# Side-chain choices in an antibody against a bacterial PaaI family thioesterase

Target, a bacterial PaaI family thioesterase: MQLVEVTPDRVVATLEVRPNLCTTGEILHGGAIMAFADTLGGVGTFVSLAEGKRTATVESSTKFIGAARVGSTVTAECEALHRGKTTMVWQTKILTAQGKLCAVVTQTQLVLDI

Starting Fv, its heavy (HC) and light (LC) chains each numbered sequentially: VH: QVQLQESGPGLVKPSETLSLTCTVSGFSVRRSFWHWVRQAPGKGLEWLGVISGDGNPTYNTPFTSRLTISVDTSKNQFSLKLSSVTAADTAVYYCARNKFDPFDHWGQGTLVTVSS VL: EIVLTQSPDFQSVTPKEKVTITCRASQSVDDYLHWYQQKPDQSPKLLIKHARTLQSGIPSRFSGSGSGTDFTLTINSLEAEDAATYYCQQTWDDIITFGQGTKLEIK

Co-folded model of the target and the binder:
């Protein structure tokens, strides 16, 4: 995974679709998609946190739309839908190398004291 | 208000490298997917490849050995280099954009003739 | 590689008539089939995306239907300005392909 853009409103990263991230059908595994998106929402929340705060994931919901083949690179674009004092909500869109929508993930992060 | 414009030499000698640039205005090259498509005179559309704003290309199978697509974020441009050209590479070359949808923006096209 | 075969290759048509163009894929492309219009000496223009969704700014006389392998572009009341070449495109596969084109001319 390689971070490309990191701001409080937006996180972009790429992921190489290696064989060990794939199903037996040589398609990026749904679990890898979810872990990739979770990481971005976590990064977005982390860079948005006030001093003395931490975060934990409360909820993540994934819509699987299209396949991403082994050997390709996918791009995830994570955007803030809500950045509050106690919760932050992120939407991550995962795109194939050709810009086709692969998955949409919405996740809620808690903001907690350390 | 996204605009794409192809530029480069209109004449290339056989065996040399065809080099084109697409200048993107009204939108950041980082935020989309950028395609090259060509059309030989009187013929149909042929997809050559795509590059993501992050610099990750995919090439159509016949071109994998000769084609390089790259992105220059500082100039908001992406480019094509096609090596070892022949007369069969004579075509109008288009740059195009997509994100989620199919190609929603196209350049005007530029004719490249391969001739000695 | 997914091959898209259009029918007909050419059609001479009368204004106000209904025109139907078909596109058949060599394997399923689900709804990842799109239609473009190209007028002489112009770049292609997106008409229909994802088999049936009309692109913004495109007249409602254009419509698309189908899924899987068989797709249709329909022009319900042809206008003179619709004389053009029409292409289908699939984006299901990592390698994007176009149909060979259908040229419409006005009688």
């Amino acid at each position: 995974m390689q971070l490309v853009e990191v701001t409080p409103d937006r996180v972009v990263a790429t992921l190489e679709v290696r064989p060990n991230l794939c199903t037996t059908g040589e398609i990026l595994h749904g679990g890898a998609i979810m872990a990739f998106a979770d990481t971005l929402g976590g990064v977005g929340t982390f860079v948005s946190l006030a001093e003395g705060k931490r975060t934990a994931t409360v909820e993540s919901s994934t819509k699987f739309i299209g396949a991403a083949r082994v050997g390709s690179t996918v791009t995830a674009e994570c955007e803030a839908l809500h950045r509050g004092k106690t919760t932050m909500v992120w939407q991550t869109k995962i795109l194939t190398a050709q810009g086709k929508l692969c998955a949409v993930v919405t996740q809620t992060q808690l903001v907690l004291d350390i | 208000q996204v605009q794409l414009q192809e530029s480069g030499p209109g004449l290339v000698k056989p065996s040399e490298t065809l080099s084109l640039t697409c200048t993107v205005s009204g939108f950041s090259v980082r935020r989309s997917f950028w395609h090259w498509v060509r059309q030989a005179p009187g013929k149909g559309l042929e997809w050559l490849g795509v590059i993501s704003g992050d610099g990750n290309p995919t090439y159509n199978t016949p071109f994998t050995s000769r084609l390089t697509i790259s992105v220059d974020t500082s100039k908001n441009q992406f480019s094509l280099k096609l090596s070892s050209v022949t007369a069969a590479d004579t075509a109008v070359y288009y740059c195009a954009r997509n994100k989620f949808d199919p190609f929603d923006h196209w350049g005007q096209g530029t004719l490249v003739t391969v001739s000695s | 590689e997914i091959v898209l075969t259009q029918s007909p290759d050419f059609q001479s048509v009368t204004p106000k008539e209904k025109v139907t163009i078909t596109c058949r894929a060599s394997q399923s492309v689900d709804d990842y089939l799109h239609w473009y219009q190209q007028k002489p000496d112009q770049s292609p223009k997106l008409l229909i995306k994802h088999a049936r969704t009309l692109q913004s700014g495109i007249p409602s006389r254009f419509s698309g239907s189908g899924s899987g392998t068989d797709f249709t572009l329909t022009i319900n009341s042809l206008e003179a300005e619709d004389a053009a070449t029409y292409y289908c495109q699939q984006t299901w596969d990592d390698i994007i392909t176009f149909g060979q084109g259908t040229k419409l001319e006005i009688k």

All structures and outcomes here were computed from predicted models of the interface, not measured.

## The target's 93–101 segment and its neighbors

The first design combined HC F100Y, LC R52S and LC W92D. HC F100 lay against target K93, L95 and L101 and shared a backbone hydrogen bond with G99. LC W92 made a backbone hydrogen bond to target K100, while LC R52 had no consistent partner.

This design came out far ahead in the prediction and became the reference, the base for further edits. HC Y100 kept the old contacts, LC S52 remained unengaged, and LC D92 added salt bridges to target R69 and K100 and a backbone bond to R69. An acid plausibly suited these basic neighbors, though no edit was tested alone.

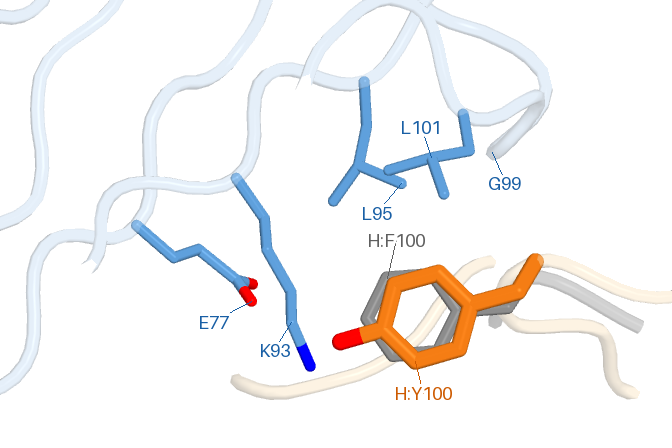
HC F100Y near target K93, L95 and L101, with the old side chain gray, the new one orange and target residues blue. Each close-up shows one of several predicted models, with close polar atoms joined by dashes; a bond that most other predictions lack is treated as absent in the text.

HC F33Q, HC Y100Q and LC D94T came next. HC F33 covered target L95, A97, Q98 and G99, HC Y100 shared L95, and LC D94 contacted target Q98. The edits were predicted to destabilize the complex greatly. No reliable binding arrangement emerged, perhaps because flexible, polar glutamines could not replace two broad rings.

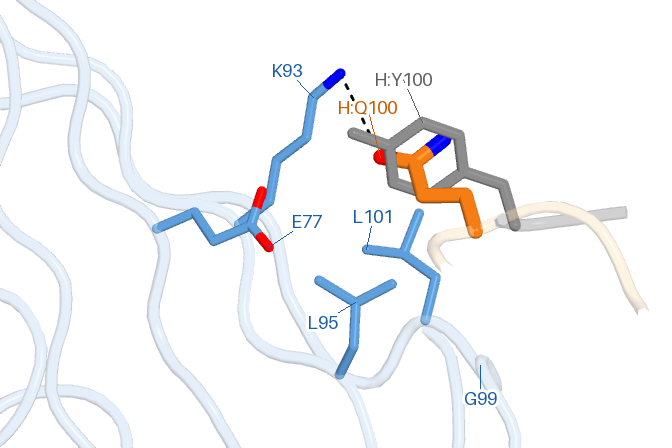
HC Y100Q beside target K93, L95 and L101.

HC K99R altered a salt-bridge partner of target E77, and LC Y32W enlarged a ring resting on target K100. The pair was expected to reduce affinity. HC R99 kept the bridge and LC W32 additionally reached target I65 and G66, but HC Y100 lost its backbone bond to target G99. The extra bulk may have shifted that loop.

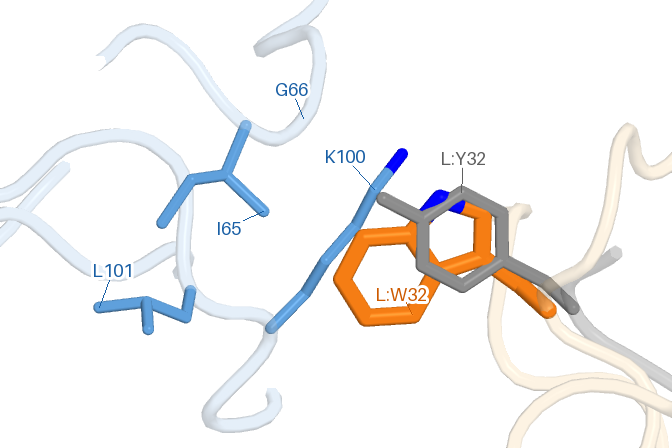
LC Y32W with target I65, G66 and K100.

Another design joined HC R30H, HC F33S and LC T91Q, changing a salt bridge to target E5, the ring over L95 and a slight contact with K100, respectively. It fell far behind in the prediction. HC S33 hydrogen-bonded to the target backbone at A97 and G99, and LC Q91 leaned on target K100, but the salt bridges to E5 and K100 disappeared. The new contacts apparently could not repay the loss of ring and bridges.

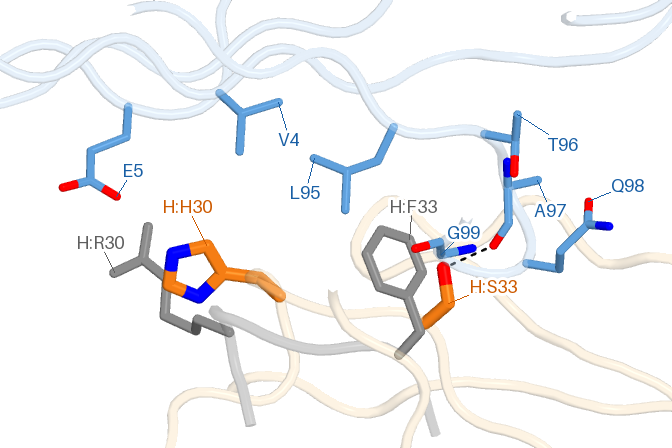
HC F33S and HC R30H near target E5, L95, A97 and G99.

HC Y100S and LC D92Y replaced the ring on target K93, L95 and L101 and the acid bridging R69 and K100. Predicted affinity dropped sharply. HC S100 only grazed target L95 and G99, and LC Y92 retained just the backbone bond to target K100. Lost nonpolar burial and lost charge pairing could both have contributed.

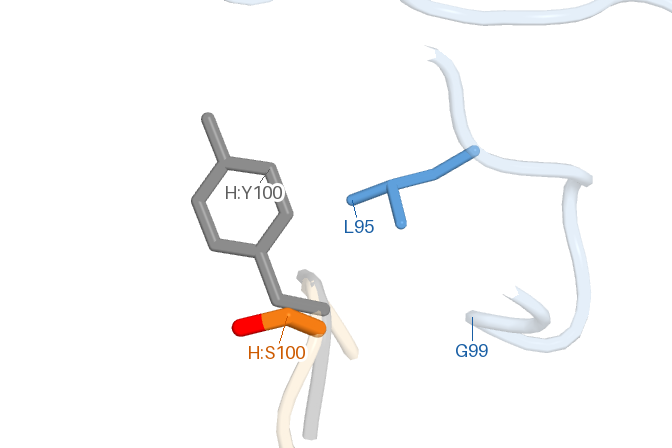
HC Y100S near target L95 and G99, with the old binder laid onto the new pose.

## The target's strands and adjoining loops

HC R31Y and HC T58Y were made together. HC R31 bridged to target E79 but pressed against the like-charged R10, while HC T58 skimmed target A97 and Q98. The edits were predicted to stabilize the complex, and this design became the reference.

HC Y31 kept the contact with target R10, and HC Y58 settled against target S72 and A97. Relief of repulsion and fuller packing were both plausible causes. LC D92 lost both salt bridges, suggesting that they were dispensable in this setting.

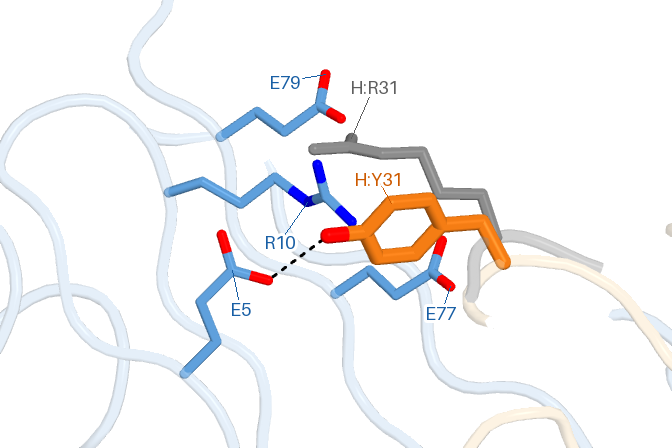
HC R31Y among target E5, R10, E77 and E79.

HC F33L changed the ring spanning target L95 and A97–G99, while LC D94R reversed the charge of a residue touching target R69 and backbone-bonded to Q98. A large reduction in affinity was expected. The antibody could not be placed reliably, so poorer packing by leucine and repulsion from target R69 remained conjectures.

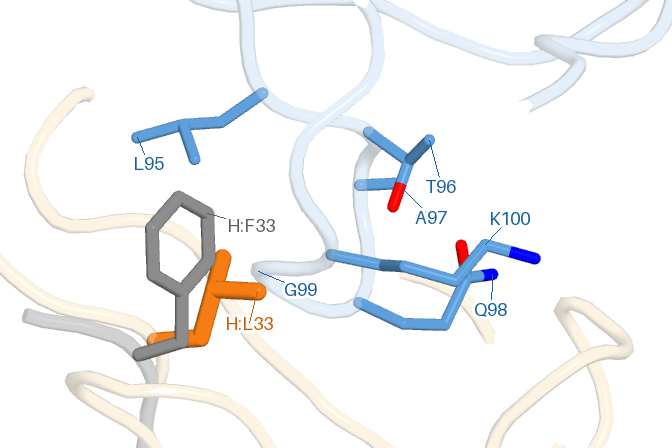
HC F33L near target L95 and A97–G99, with the variant laid onto the earlier design's pose.

HC N56H and HC Y58H replaced the residues lying against target T73 and against S72 and A97, respectively. This design came out behind in the prediction. HC H56 met target T14 instead, HC H58 kept only A97, and LC D94 lost its backbone bond to target Q98. The histidines seemed to cover the S72–T73 stretch of the target less well.

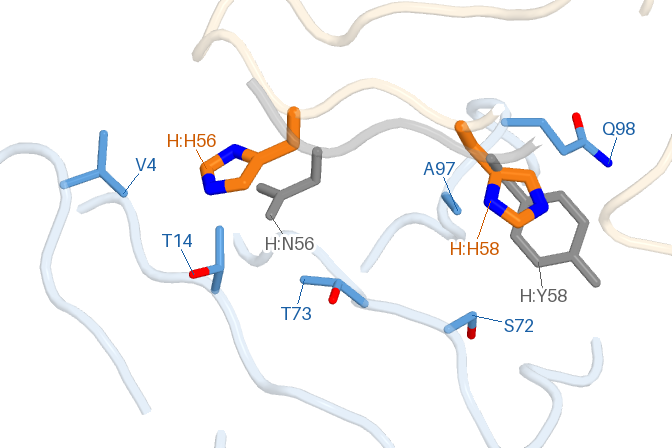
HC N56H and HC Y58H with target T14, S72, T73 and A97.

HC Y31R and HC Y58S removed the tyrosines on target R10 and on S72 and A97. The model predicted a less stable complex. HC S58 hydrogen-bonded to target Q98 and HC R31 bridged to target E79, but the arginine again sat beside target R10. Renewed repulsion or reduced packing probably outweighed the polar gains.

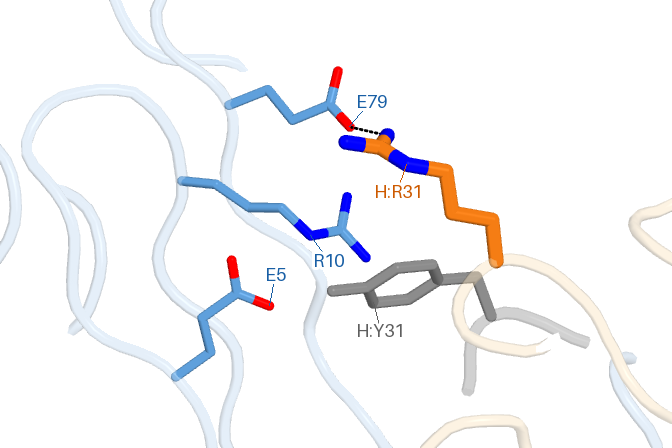
HC Y31R near target E5, R10 and E79.

The next design carried HC Y31F, HC S52D and HC K99D, at positions that respectively rested on target R10, brushed T75 and bridged to E77. It trailed the reference by a wide margin in the prediction. Its binding geometry was uncertain, although an acid facing target E77 would likely turn attraction into repulsion.

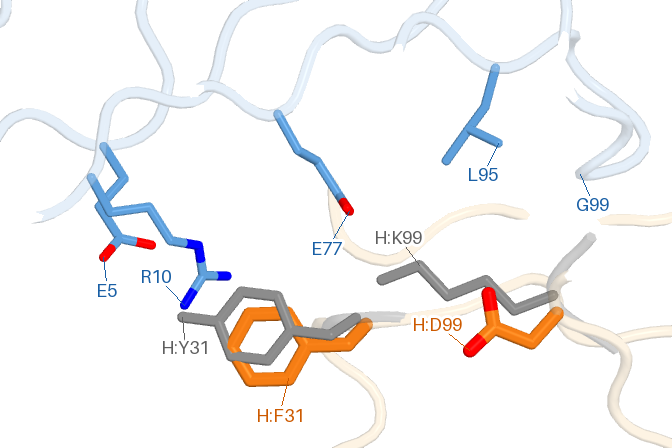
HC Y31F and HC K99D near target R10 and E77, with the variant laid onto the earlier design's pose.

## Around target Q98 and T75

HC F33I and HC N98S altered the ring across target L95 and A97–G99 and a hydrogen bond to the Q98 backbone. Together they were expected to reduce affinity greatly. HC I33 retained only target G99, and HC S98 scarcely reached target Q98. Both side chains were probably too small to hold this loop closely.

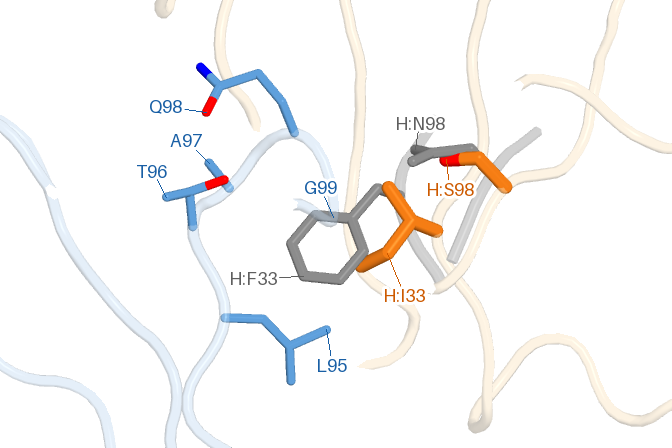
HC F33I and HC N98S against target L95–G99.

HC S52T, HC D54S and LC D31N concerned looser positions. HC S52 grazed target T75, HC D54 skimmed target V4, V12, T14 and T75, and LC D31 had no lasting contact. The design fell behind in the prediction. HC S54 now rested on target V4, HC T52 stayed marginal and LC N31 remained free, so the contacts did not explain the decline.

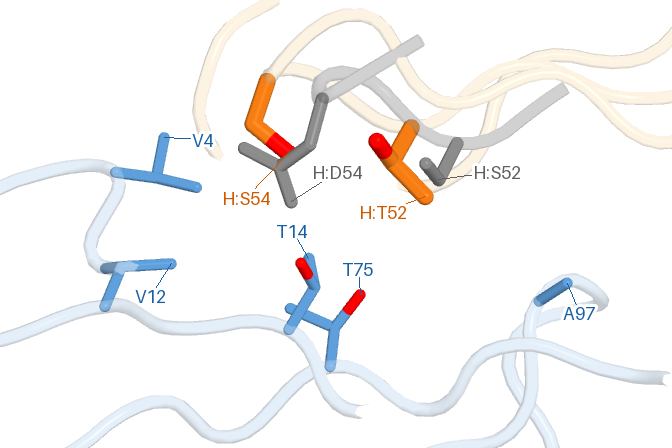
HC D54S and HC S52T near target V4, T14 and T75.

HC H35W, HC D54N and HC N98D followed. HC H35 lightly touched target Q98, HC D54 lay loosely by target V4, and HC N98 bonded to the target Q98 backbone. Strong destabilization was predicted. HC N54 met target V4, but neither HC W35 nor HC D98 held a steady contact. Aspartate lacks asparagine's side-chain hydrogen-bond donor, which may have mattered, as may tryptophan's bulk.

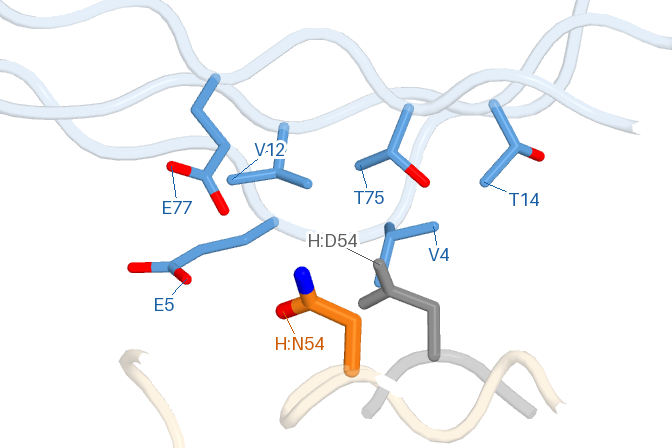
HC D54N beside target V4, V12, T14 and T75.

HC S52Q, HC D54N and LC I96G changed residues in glancing contact with target T75, the V4 region and Q98, respectively. The prediction put this design far behind. HC Q52 hydrogen-bonded to target T75 and HC N54 met V4, but HC F33 and HC V50 lost their packing against target Q98. A longer glutamine or a gap left by glycine may have disturbed that fit.

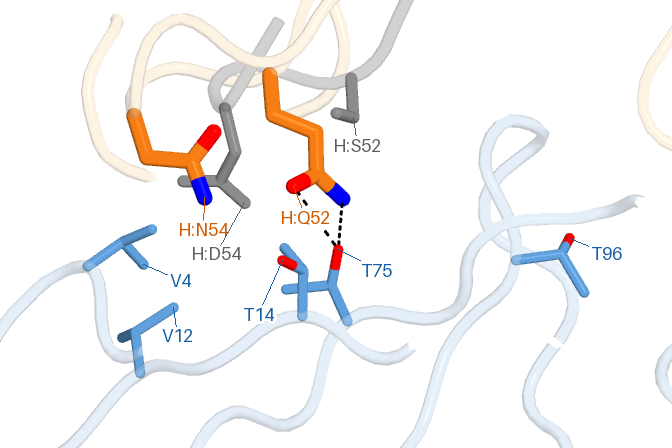
HC D54N and HC S52Q with target V4, T14 and T75.

## Partners of target E5, R69 and Q98

HC R30L replaced the salt-bridge partner of target E5, and HC V50R a small nonpolar neighbor of target Q98. These edits were predicted to destabilize the complex severely. No dependable pose was found; crowding near target Q98 and the missing charge pair were possible reasons.

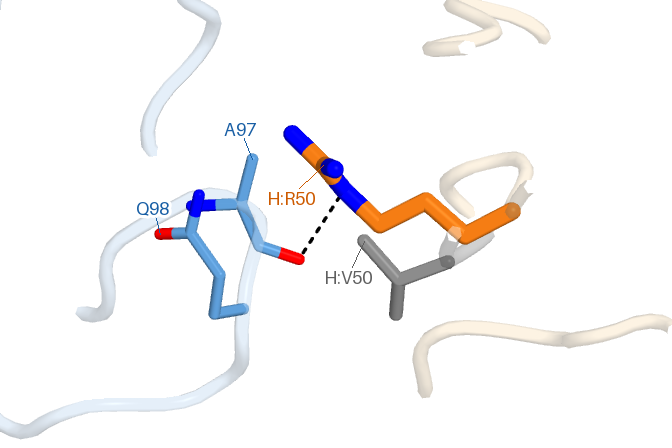
HC V50R beside target A97 and Q98.

HC R30N, HC K99R and LC D94Y changed the bridges to target E5 and E77 and the contact with R69 and Q98. Expected affinity fell steeply. The pose was too uncertain to read, but the edits removed charges complementary to target E5 and R69, which may have been costly.

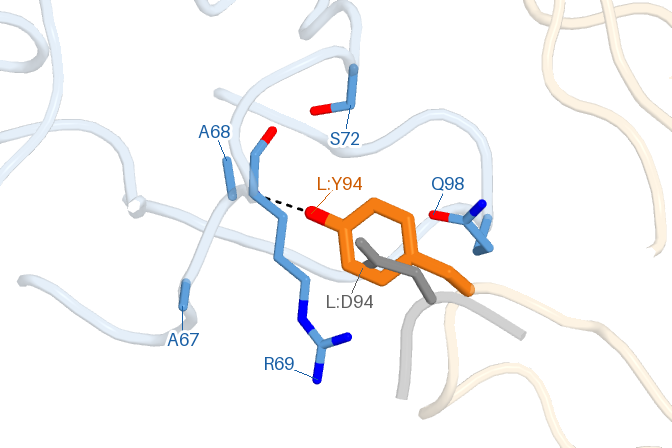
LC D94Y near target R69, S72 and Q98.

HC Y31Q replaced the ring on target R10, and LC D94E lengthened the acid touching target R69. This design came out behind in the prediction. HC Q31 found no stable partner, while LC E94 kept its backbone bond to target Q98 but no longer lay against R69. Either loss of packing could have been responsible.

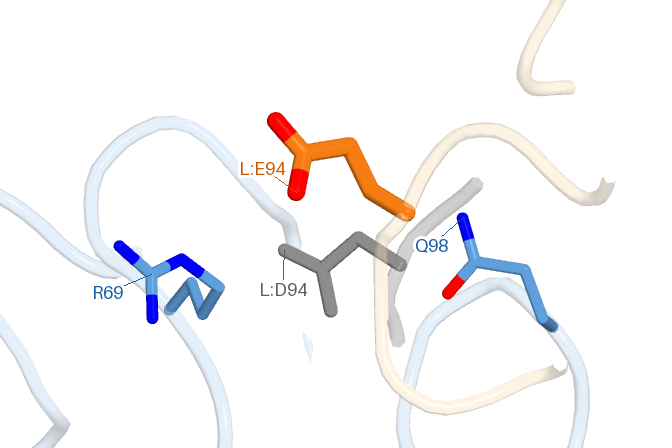
LC D94E with target R69 and Q98.

## The whole interface

The best design overall carried HC R31Y, HC T58Y, HC F100Y, LC R52S and LC W92D, and came out far ahead of the start in the prediction.

Its sequence: VH: QVQLQESGPGLVKPSETLSLTCTVSGFSVRYSFWHWVRQAPGKGLEWLGVISGDGNPYYNTPFTSRLTISVDTSKNQFSLKLSSVTAADTAVYYCARNKYDPFDHWGQGTLVTVSS VL: EIVLTQSPDFQSVTPKEKVTITCRASQSVDDYLHWYQQKPDQSPKLLIKHASTLQSGIPSRFSGSGSGTDFTLTINSLEAEDAATYYCQQTDDDIITFGQGTKLEIK

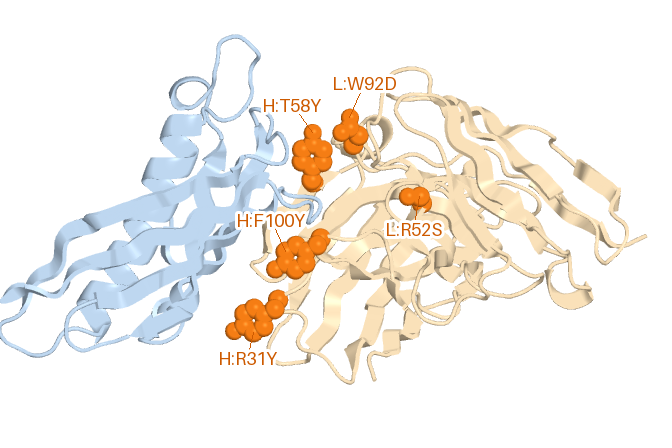
The final complex, with the target pale blue, the binder pale orange and side chains that differ from the start as orange spheres.

Because edits came in groups, preferences at single positions remained inferences. The predictions favored aromatic rings at HC 33 and HC 100 around target L95, compact HC V50 against target Q98, and HC N98 bonded to that residue's backbone. Alongside these, they favored tyrosines at HC 31 on target R10, HC 58 on target S72 and A97, and LC 32 on target K100.

The favored charges complemented the target: HC R30 and HC K99 faced target E5 and E77, and aspartates at LC 92 and LC 94 lay near target K100 and R69. The predictions disfavored designs that removed the central rings, put like charges together, or greatly changed side-chain size around target Q98. Extra hydrogen bonds or salt bridges did not rescue designs that gave up this packing.